# Minibinder mutants against a PTS EIIA type-1 domain-containing protein

The target was a PTS EIIA type-1 domain-containing protein from Actinomycetes.

Target sequence: MSIAVYAPVSGTVAALTTVPDPVFSAGIVGPGWAVDPFPGGLTVLSPCTGVVKKATPHAYIIVTPEGHNVLVHLGVDTVKLKGQGFLSLVGDGREISAGQPIAVWNTSVAQKAELSICTPVVCMGKMLPTRLSLQAEAKIEAGKPLFTID

Starting binder sequence: MRTKSERKVLYFNILQEEVDKLELGSDGIPILLGAYEQAEEDDEELKKLSEEEIREKLKEVVLEEHNQ

Predicted starting complex, target first:
């Protein structure tokens, strides 16, 4: 059955090949898409219904009931910010719904540090999806379908 | 001499291998992410080492992440 993965932030949809980090752009972490967010104070939404497997200020892994591990990574190299600019609204083990707020993100902190705010949304792990299908046009609003897992 | 991009790929691939050895299935995924971010923070030290030495250091990082 097809599982929808929703945009965690509003912005411009981008292929993973454009992410300025080779582990994302070469597909090593896993398949998916990115969103280049409209900058500002963002409410980051969960891309799917499931359980938070790991939450850090800048990265969230949600496992769906079907067993897919969906990573939302807020920016590139943003671990270096040590949480500055992020406020996590959920912790490990929390049950969440698609579209539920999971973080507040002030992108200006990353931007002033000269870090990319590009936001990969990828399926991690060895469970290979049959197909991922992009559901979005060039721009997307947070909470709208980004891609489906089959 | 490796570029930063080449080092990121090297670190991620080694970490994936070491996490796979733990046979944790999907429970290894957060360990891999945490270890990779630690490797990025440690890049200044790691980039000076041979690939074999990098592998030994990253194995330690994986085990530390697993034991948290």

Nothing was measured at the bench; all structures and effects on binding are computed predictions.

## The Lys53, Asn69 and Lys126 side of the target

S26D, near the start of binder helix 2, ranked about level with the starting design. Ser26 had only grazed target Lys53 and Asn69, whereas Asp26 formed a hydrogen bond with Asn69. Elsewhere, binder Asp20 lost its salt bridge to target Lys126 and binder Ile29 lost some packing, which may have offset the new bond. The starting design remained the parent sequence.

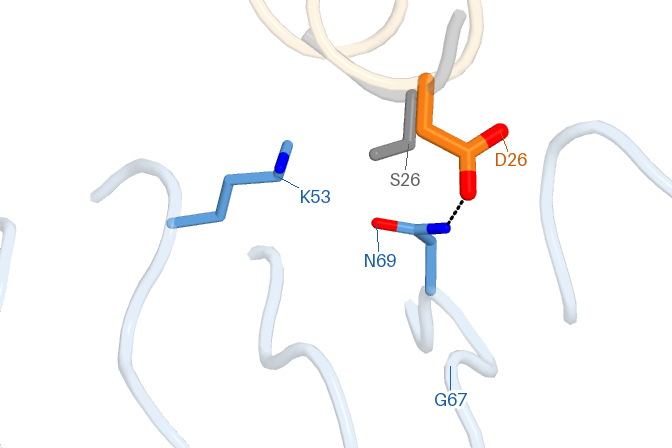
S26D beside target Lys53, Gly67 and Asn69, with the old side chain in gray, the new one in orange and target residues in blue. Only one of the repeated predictions is pictured each time, with dashes for its possible hydrogen bonds; some don't hold up in repeat predictions, and the text doesn't count them.

D20A, in helix 1, made no appreciable difference to predicted binding and was not kept. Alanine gave up the salt bridge to target Lys126, while binder Ser26 gained hydrogen bonds to target Lys53 and binder Ile29 lost some packing. The bridge appeared dispensable, as ion pairs often are when water competes for them.

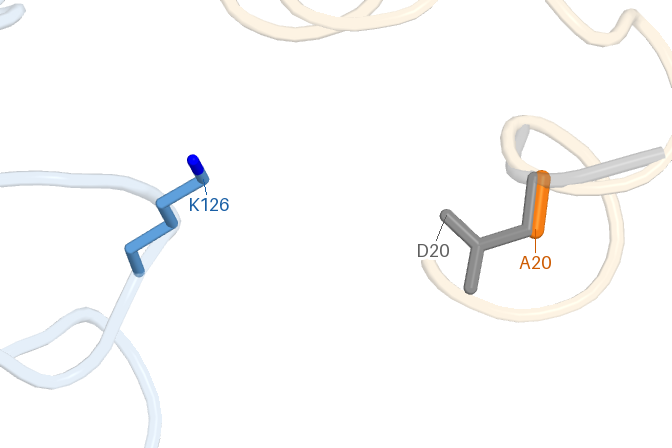
D20A and target Lys126.

I29L, in helix 2, ranked higher and became the parent sequence. Ile29 had rested against target Ile61, Asn69, Met124 and Gly125, and leucine kept all but Ile61, so the contacts alone did not explain the gain. Leucine branches farther from the backbone and generally suits a helix better, which may have helped.

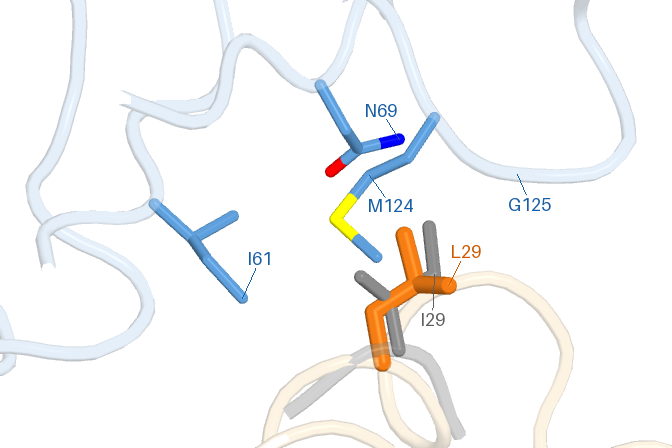
I29L among target Ile61, Asn69, Met124 and Gly125.

The double mutant N13S/L29I was predicted to impair binding and was dropped. In helix 1, Asn13 had brushed target Ile28, while serine made no lasting contact. Ile29 regained target Ile61, and binder Asp20 lost its salt bridge. Undoing I29L could account for the decline, so the effect of N13S remained unknown.

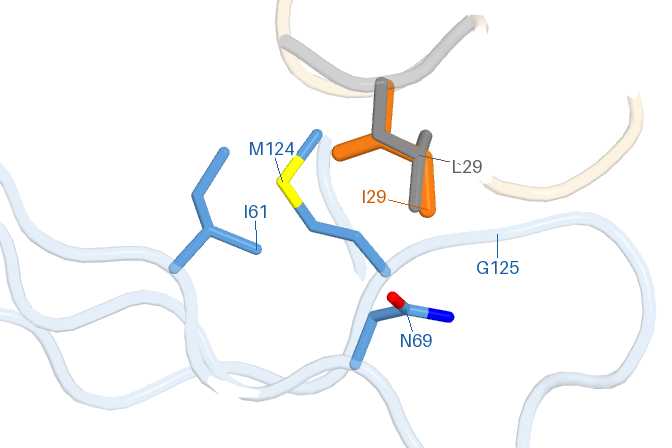
L29I among target Ile61, Asn69, Met124 and Gly125.

S26F/E40H, which changed both ends of helix 2, ranked far lower than the parent sequence. Ser26 had been hydrogen bonded to target Lys53; phenylalanine lay against target Asn69 and Met127 instead. His40 replaced a glutamate close to the target's acidic Asp21 and Asp77 and formed a hydrogen bond with Asp77, while binder Glu37 gained one with target His73. Losing the small polar residue at 26 may have outweighed these gains, but neither mutation was tried alone.

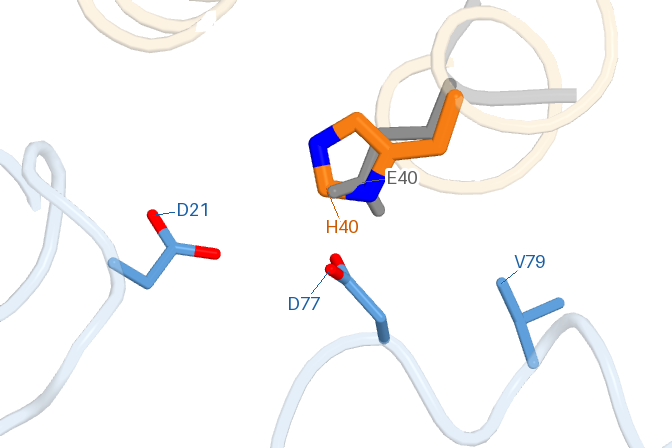
E40H near target Asp21, Asp77 and Val79.

## The hydrophobic patch at target Val23, Ile28 and Val29

F12K, in helix 1, was predicted to impair binding severely. Phe12 had covered target Val23, Ile28 and Val29, and the mutant could not be placed reliably on the target. A flexible, charged side chain was probably a poor substitute for an aromatic ring here, since burying a charge against nonpolar groups is costly.

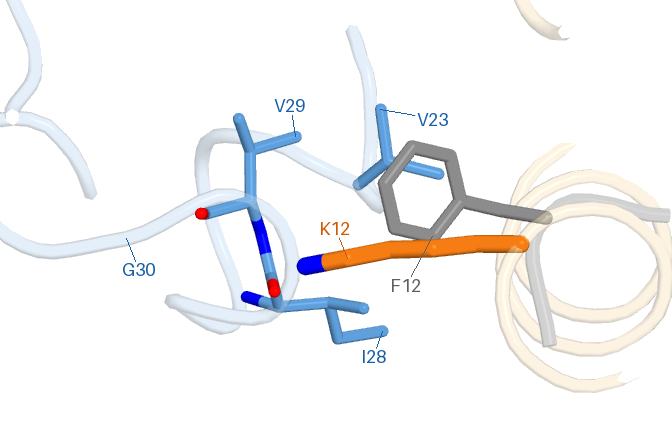
F12K laid onto the parent sequence's pose, with target Val23, Ile28 and Val29.

## Polar contacts around target Lys53

D27G also ranked far lower, leaving the parent sequence unchanged. Asp27, early in helix 2, had formed a salt bridge with target Lys53, and no dependable binding arrangement emerged with glycine. The mutation removed a charge and probably loosened the helix, and this parent sequence may have relied on either feature.

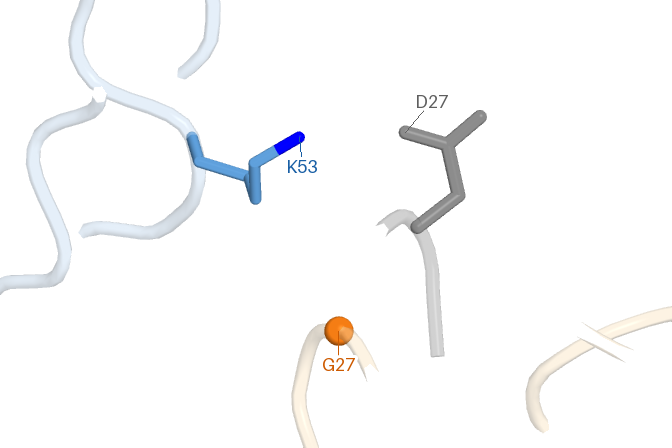
D27G superimposed on the parent sequence's pose, with target Lys53.

With S26Q, the binder ranked lower. Its hydrogen bond from position 26 moved from target Lys53 to Asn69; binder Glu37 also gained a bond to target His73, and binder Asp20 lost its salt bridge. Taken with S26D, this suggested that bonding to Asn69 brought no net benefit. Aspartate may have fared better than glutamine because it is shorter and complements the charge of Lys53.

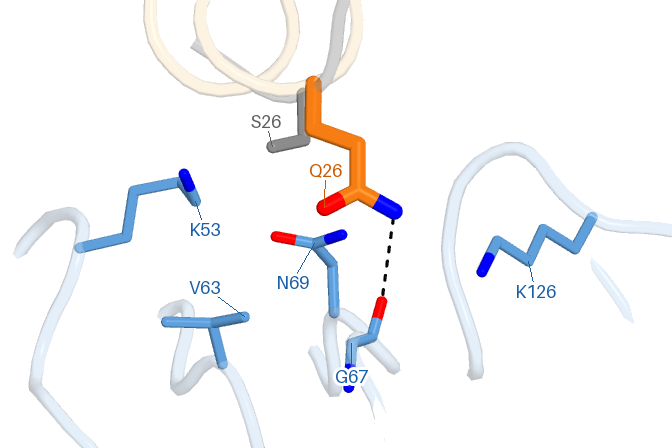
S26Q with target Lys53, Asn69 and Lys126 among the surrounding residues.

## The target loops bearing Asp21, His58 and Asp77

E37D, in helix 2, was predicted to improve binding and joined I29L in the parent sequence. Aspartate kept the hydrogen bond to target His58 and the contact with Val79, though it no longer packed against His58. Binder Leu33 now reached target Ala59, binder Lys8 packed against target Asp21, and binder Ser26 added a backbone hydrogen bond to target Lys53. The shorter side chain may have let the helices settle closer to the target.

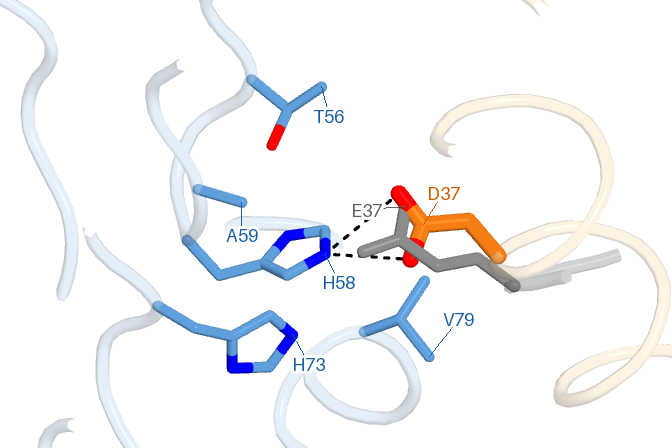
E37D with target His58, Ala59, His73 and Val79.

S5I/K8H, in helix 1, fell far below the new parent sequence. Both positions still touched target Pro22, but histidine lost the salt bridges that Lys8 had made with target Asp21 and Asp77. Among other shifts, binder Val9 left Pro22 and binder Tyr36 gained a hydrogen bond to Asp21. Histidine is shorter than lysine and mostly uncharged, so it may have suited this site poorly, though its effect could not be separated from that of S5I.

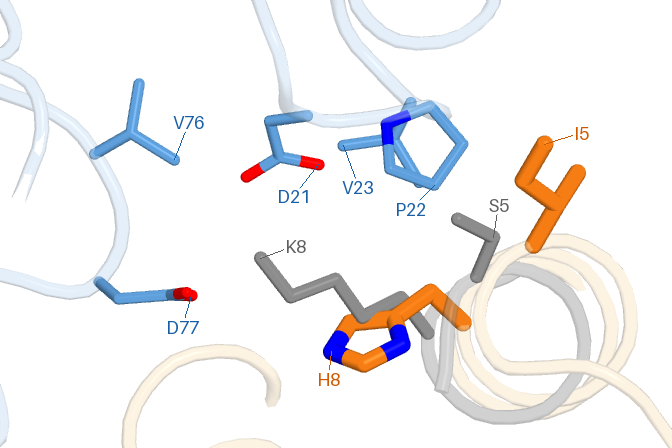
S5I/K8H near target Asp21, Pro22 and Asp77.

E40I/E41I, at the far end of helix 2, ranked higher, and both mutations were carried forward. Glu40 had touched target Val79 but held a negative charge near target Asp21 and Asp77. Ile40 packed against target Asp77, Val79 and Lys80, Ile41 kept its predecessor's contact with Val79, and binder Tyr36 gained a hydrogen bond to Asp21. Relief of charge repulsion and added nonpolar packing were plausible causes, with the credit belonging to the pair.

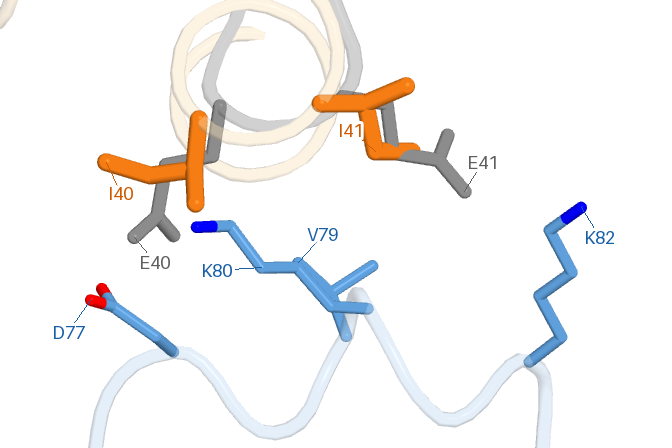
E40I/E41I beside target Asp77, Val79, Lys80 and Lys82.

## The target surface around Val23 and Met124

K8L/F12Y left the ranking essentially unchanged and was not adopted. Tyr12 covered target Val23, Ile28 and Val29 as phenylalanine had, consistent with a preference for an aromatic ring. Leu8 kept target Pro22 but lost the salt bridges to Asp21 and Asp77. Those bridges were evidently not essential in this mutant, a reason for caution in blaming the S5I/K8H result on their loss alone.

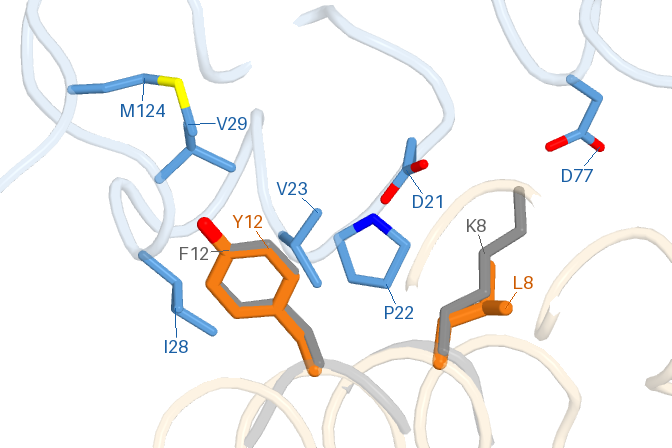
K8L/F12Y with target Asp21, Pro22, Val23, Ile28, Val29 and Asp77.

L29K/Y36E was predicted to impair binding greatly. In the parent sequence, Leu29 lay against target Asn69, Met124 and Gly125, while Tyr36 touched target Val23 and bonded to Asp21. The mutant yielded no trustworthy complex, so its contacts were unknown. Both mutations put charges at packing positions, and Glu36 might also have been repelled by Asp21; either or both could have been responsible.

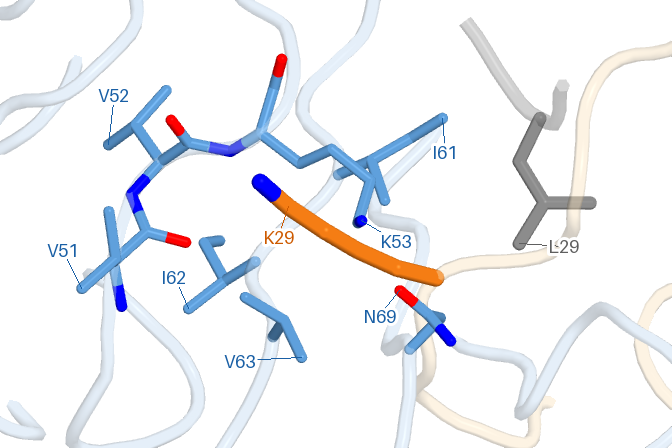
L29K laid onto the parent sequence's pose, with target Lys53, Ile61, Val63 and Asn69.

## The start of binder helix 2

D27G, tried again now that the parent sequence carried E37D/E40I/E41I, ranked about the same and was not kept. The salt bridge to target Lys53 gave way to a glancing contact. The contrast with its earlier large penalty suggested that the changes at the other end of helix 2 had made the binder less dependent on Asp27. A mutation's cost can depend heavily on the rest of the sequence.

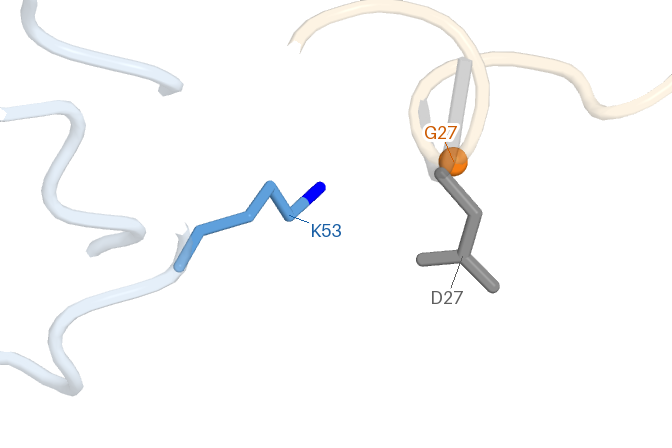
D27G and target Lys53.

L29F was predicted neither to improve nor to impair binding, so leucine stayed. Phenylalanine met the same target residues, Asn69, Met124 and Gly125. The site seemed to have room for a larger hydrophobic side chain without rewarding the extra bulk.

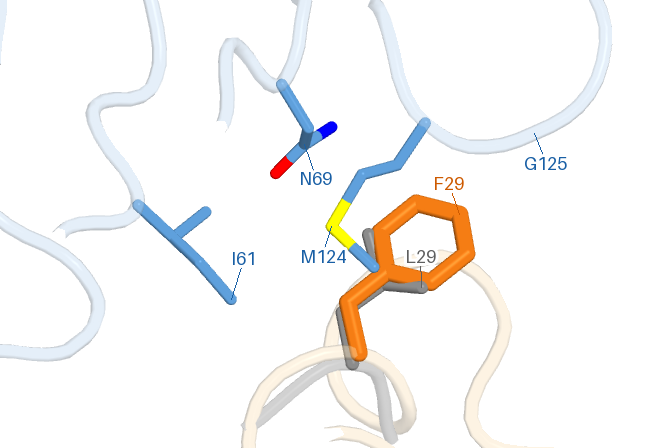
L29F among target Ile61, Asn69, Met124 and Gly125.

## Binder helix 1 at target Pro22

S5K ranked alongside the parent sequence and was not carried forward. Lysine rested on target Pro22 just as serine had, and its charge found no partner on the target, which may be why little changed.

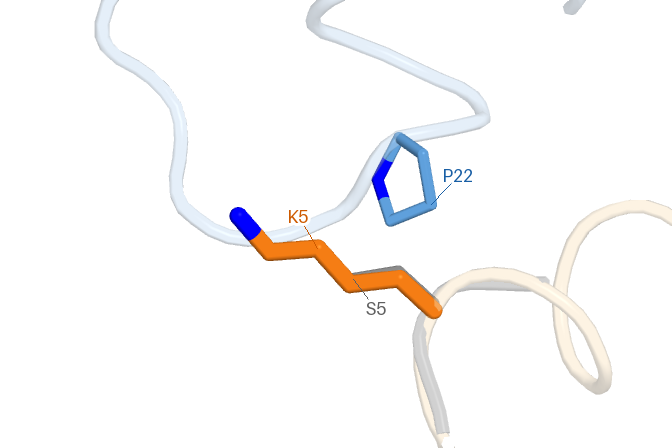
S5K and target Pro22.

## The whole interface

The best design carried I29L/E37D/E40I/E41I. It ranked far higher than the starting design, and its interface was predicted with confidence.

Final binder sequence: MRTKSERKVLYFNILQEEVDKLELGSDGLPILLGAYDQAIIDDEELKKLSEEEIREKLKEVVLEEHNQ

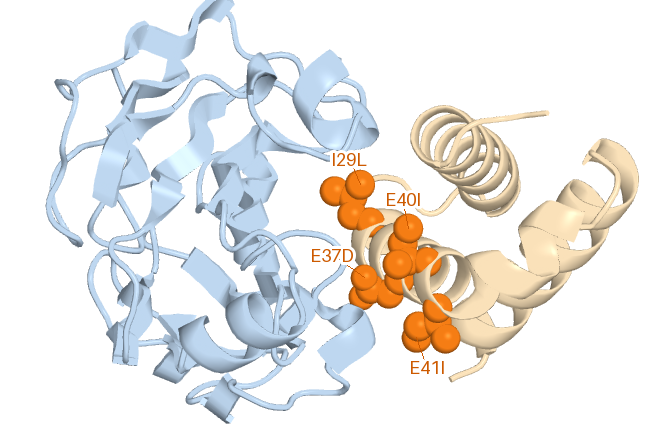
The final complex, with the target in pale blue, the binder in pale orange and the side chains that differ from the start as orange spheres.

The predictions favored nonpolar packing from both binder helices. Position 12 suited an aromatic ring over target Val23, Ile28 and Val29, supported by binder Val9. Position 29 suited leucine or phenylalanine against target Asn69, Met124 and Gly125. Binder Pro30, Leu33 and Tyr36 continued this face along helix 2, though none was mutated alone. Near target Asp77 and Val79, a pair of isoleucines at binder positions 40 and 41 was preferred to glutamates.

Among the binder's polar positions, the predictions favored a short aspartate at 37 for target His58 and a small residue such as serine at 26 near target Lys53. Binder Lys8 complemented target Asp21 and Asp77, and binder Asp27 paired with Lys53, although the need for each appeared to depend on the surrounding sequence. Positions 5 and 20 tolerated the single mutations tried.

The lower-ranked mutants argued against lysine at binder position 12 and glutamine at 26. With less certainty, because the mutations came in pairs, the predictions also disfavored a bulky ring at 26, charges at 29 and 36, and an acidic side chain at 40 facing the target's aspartates.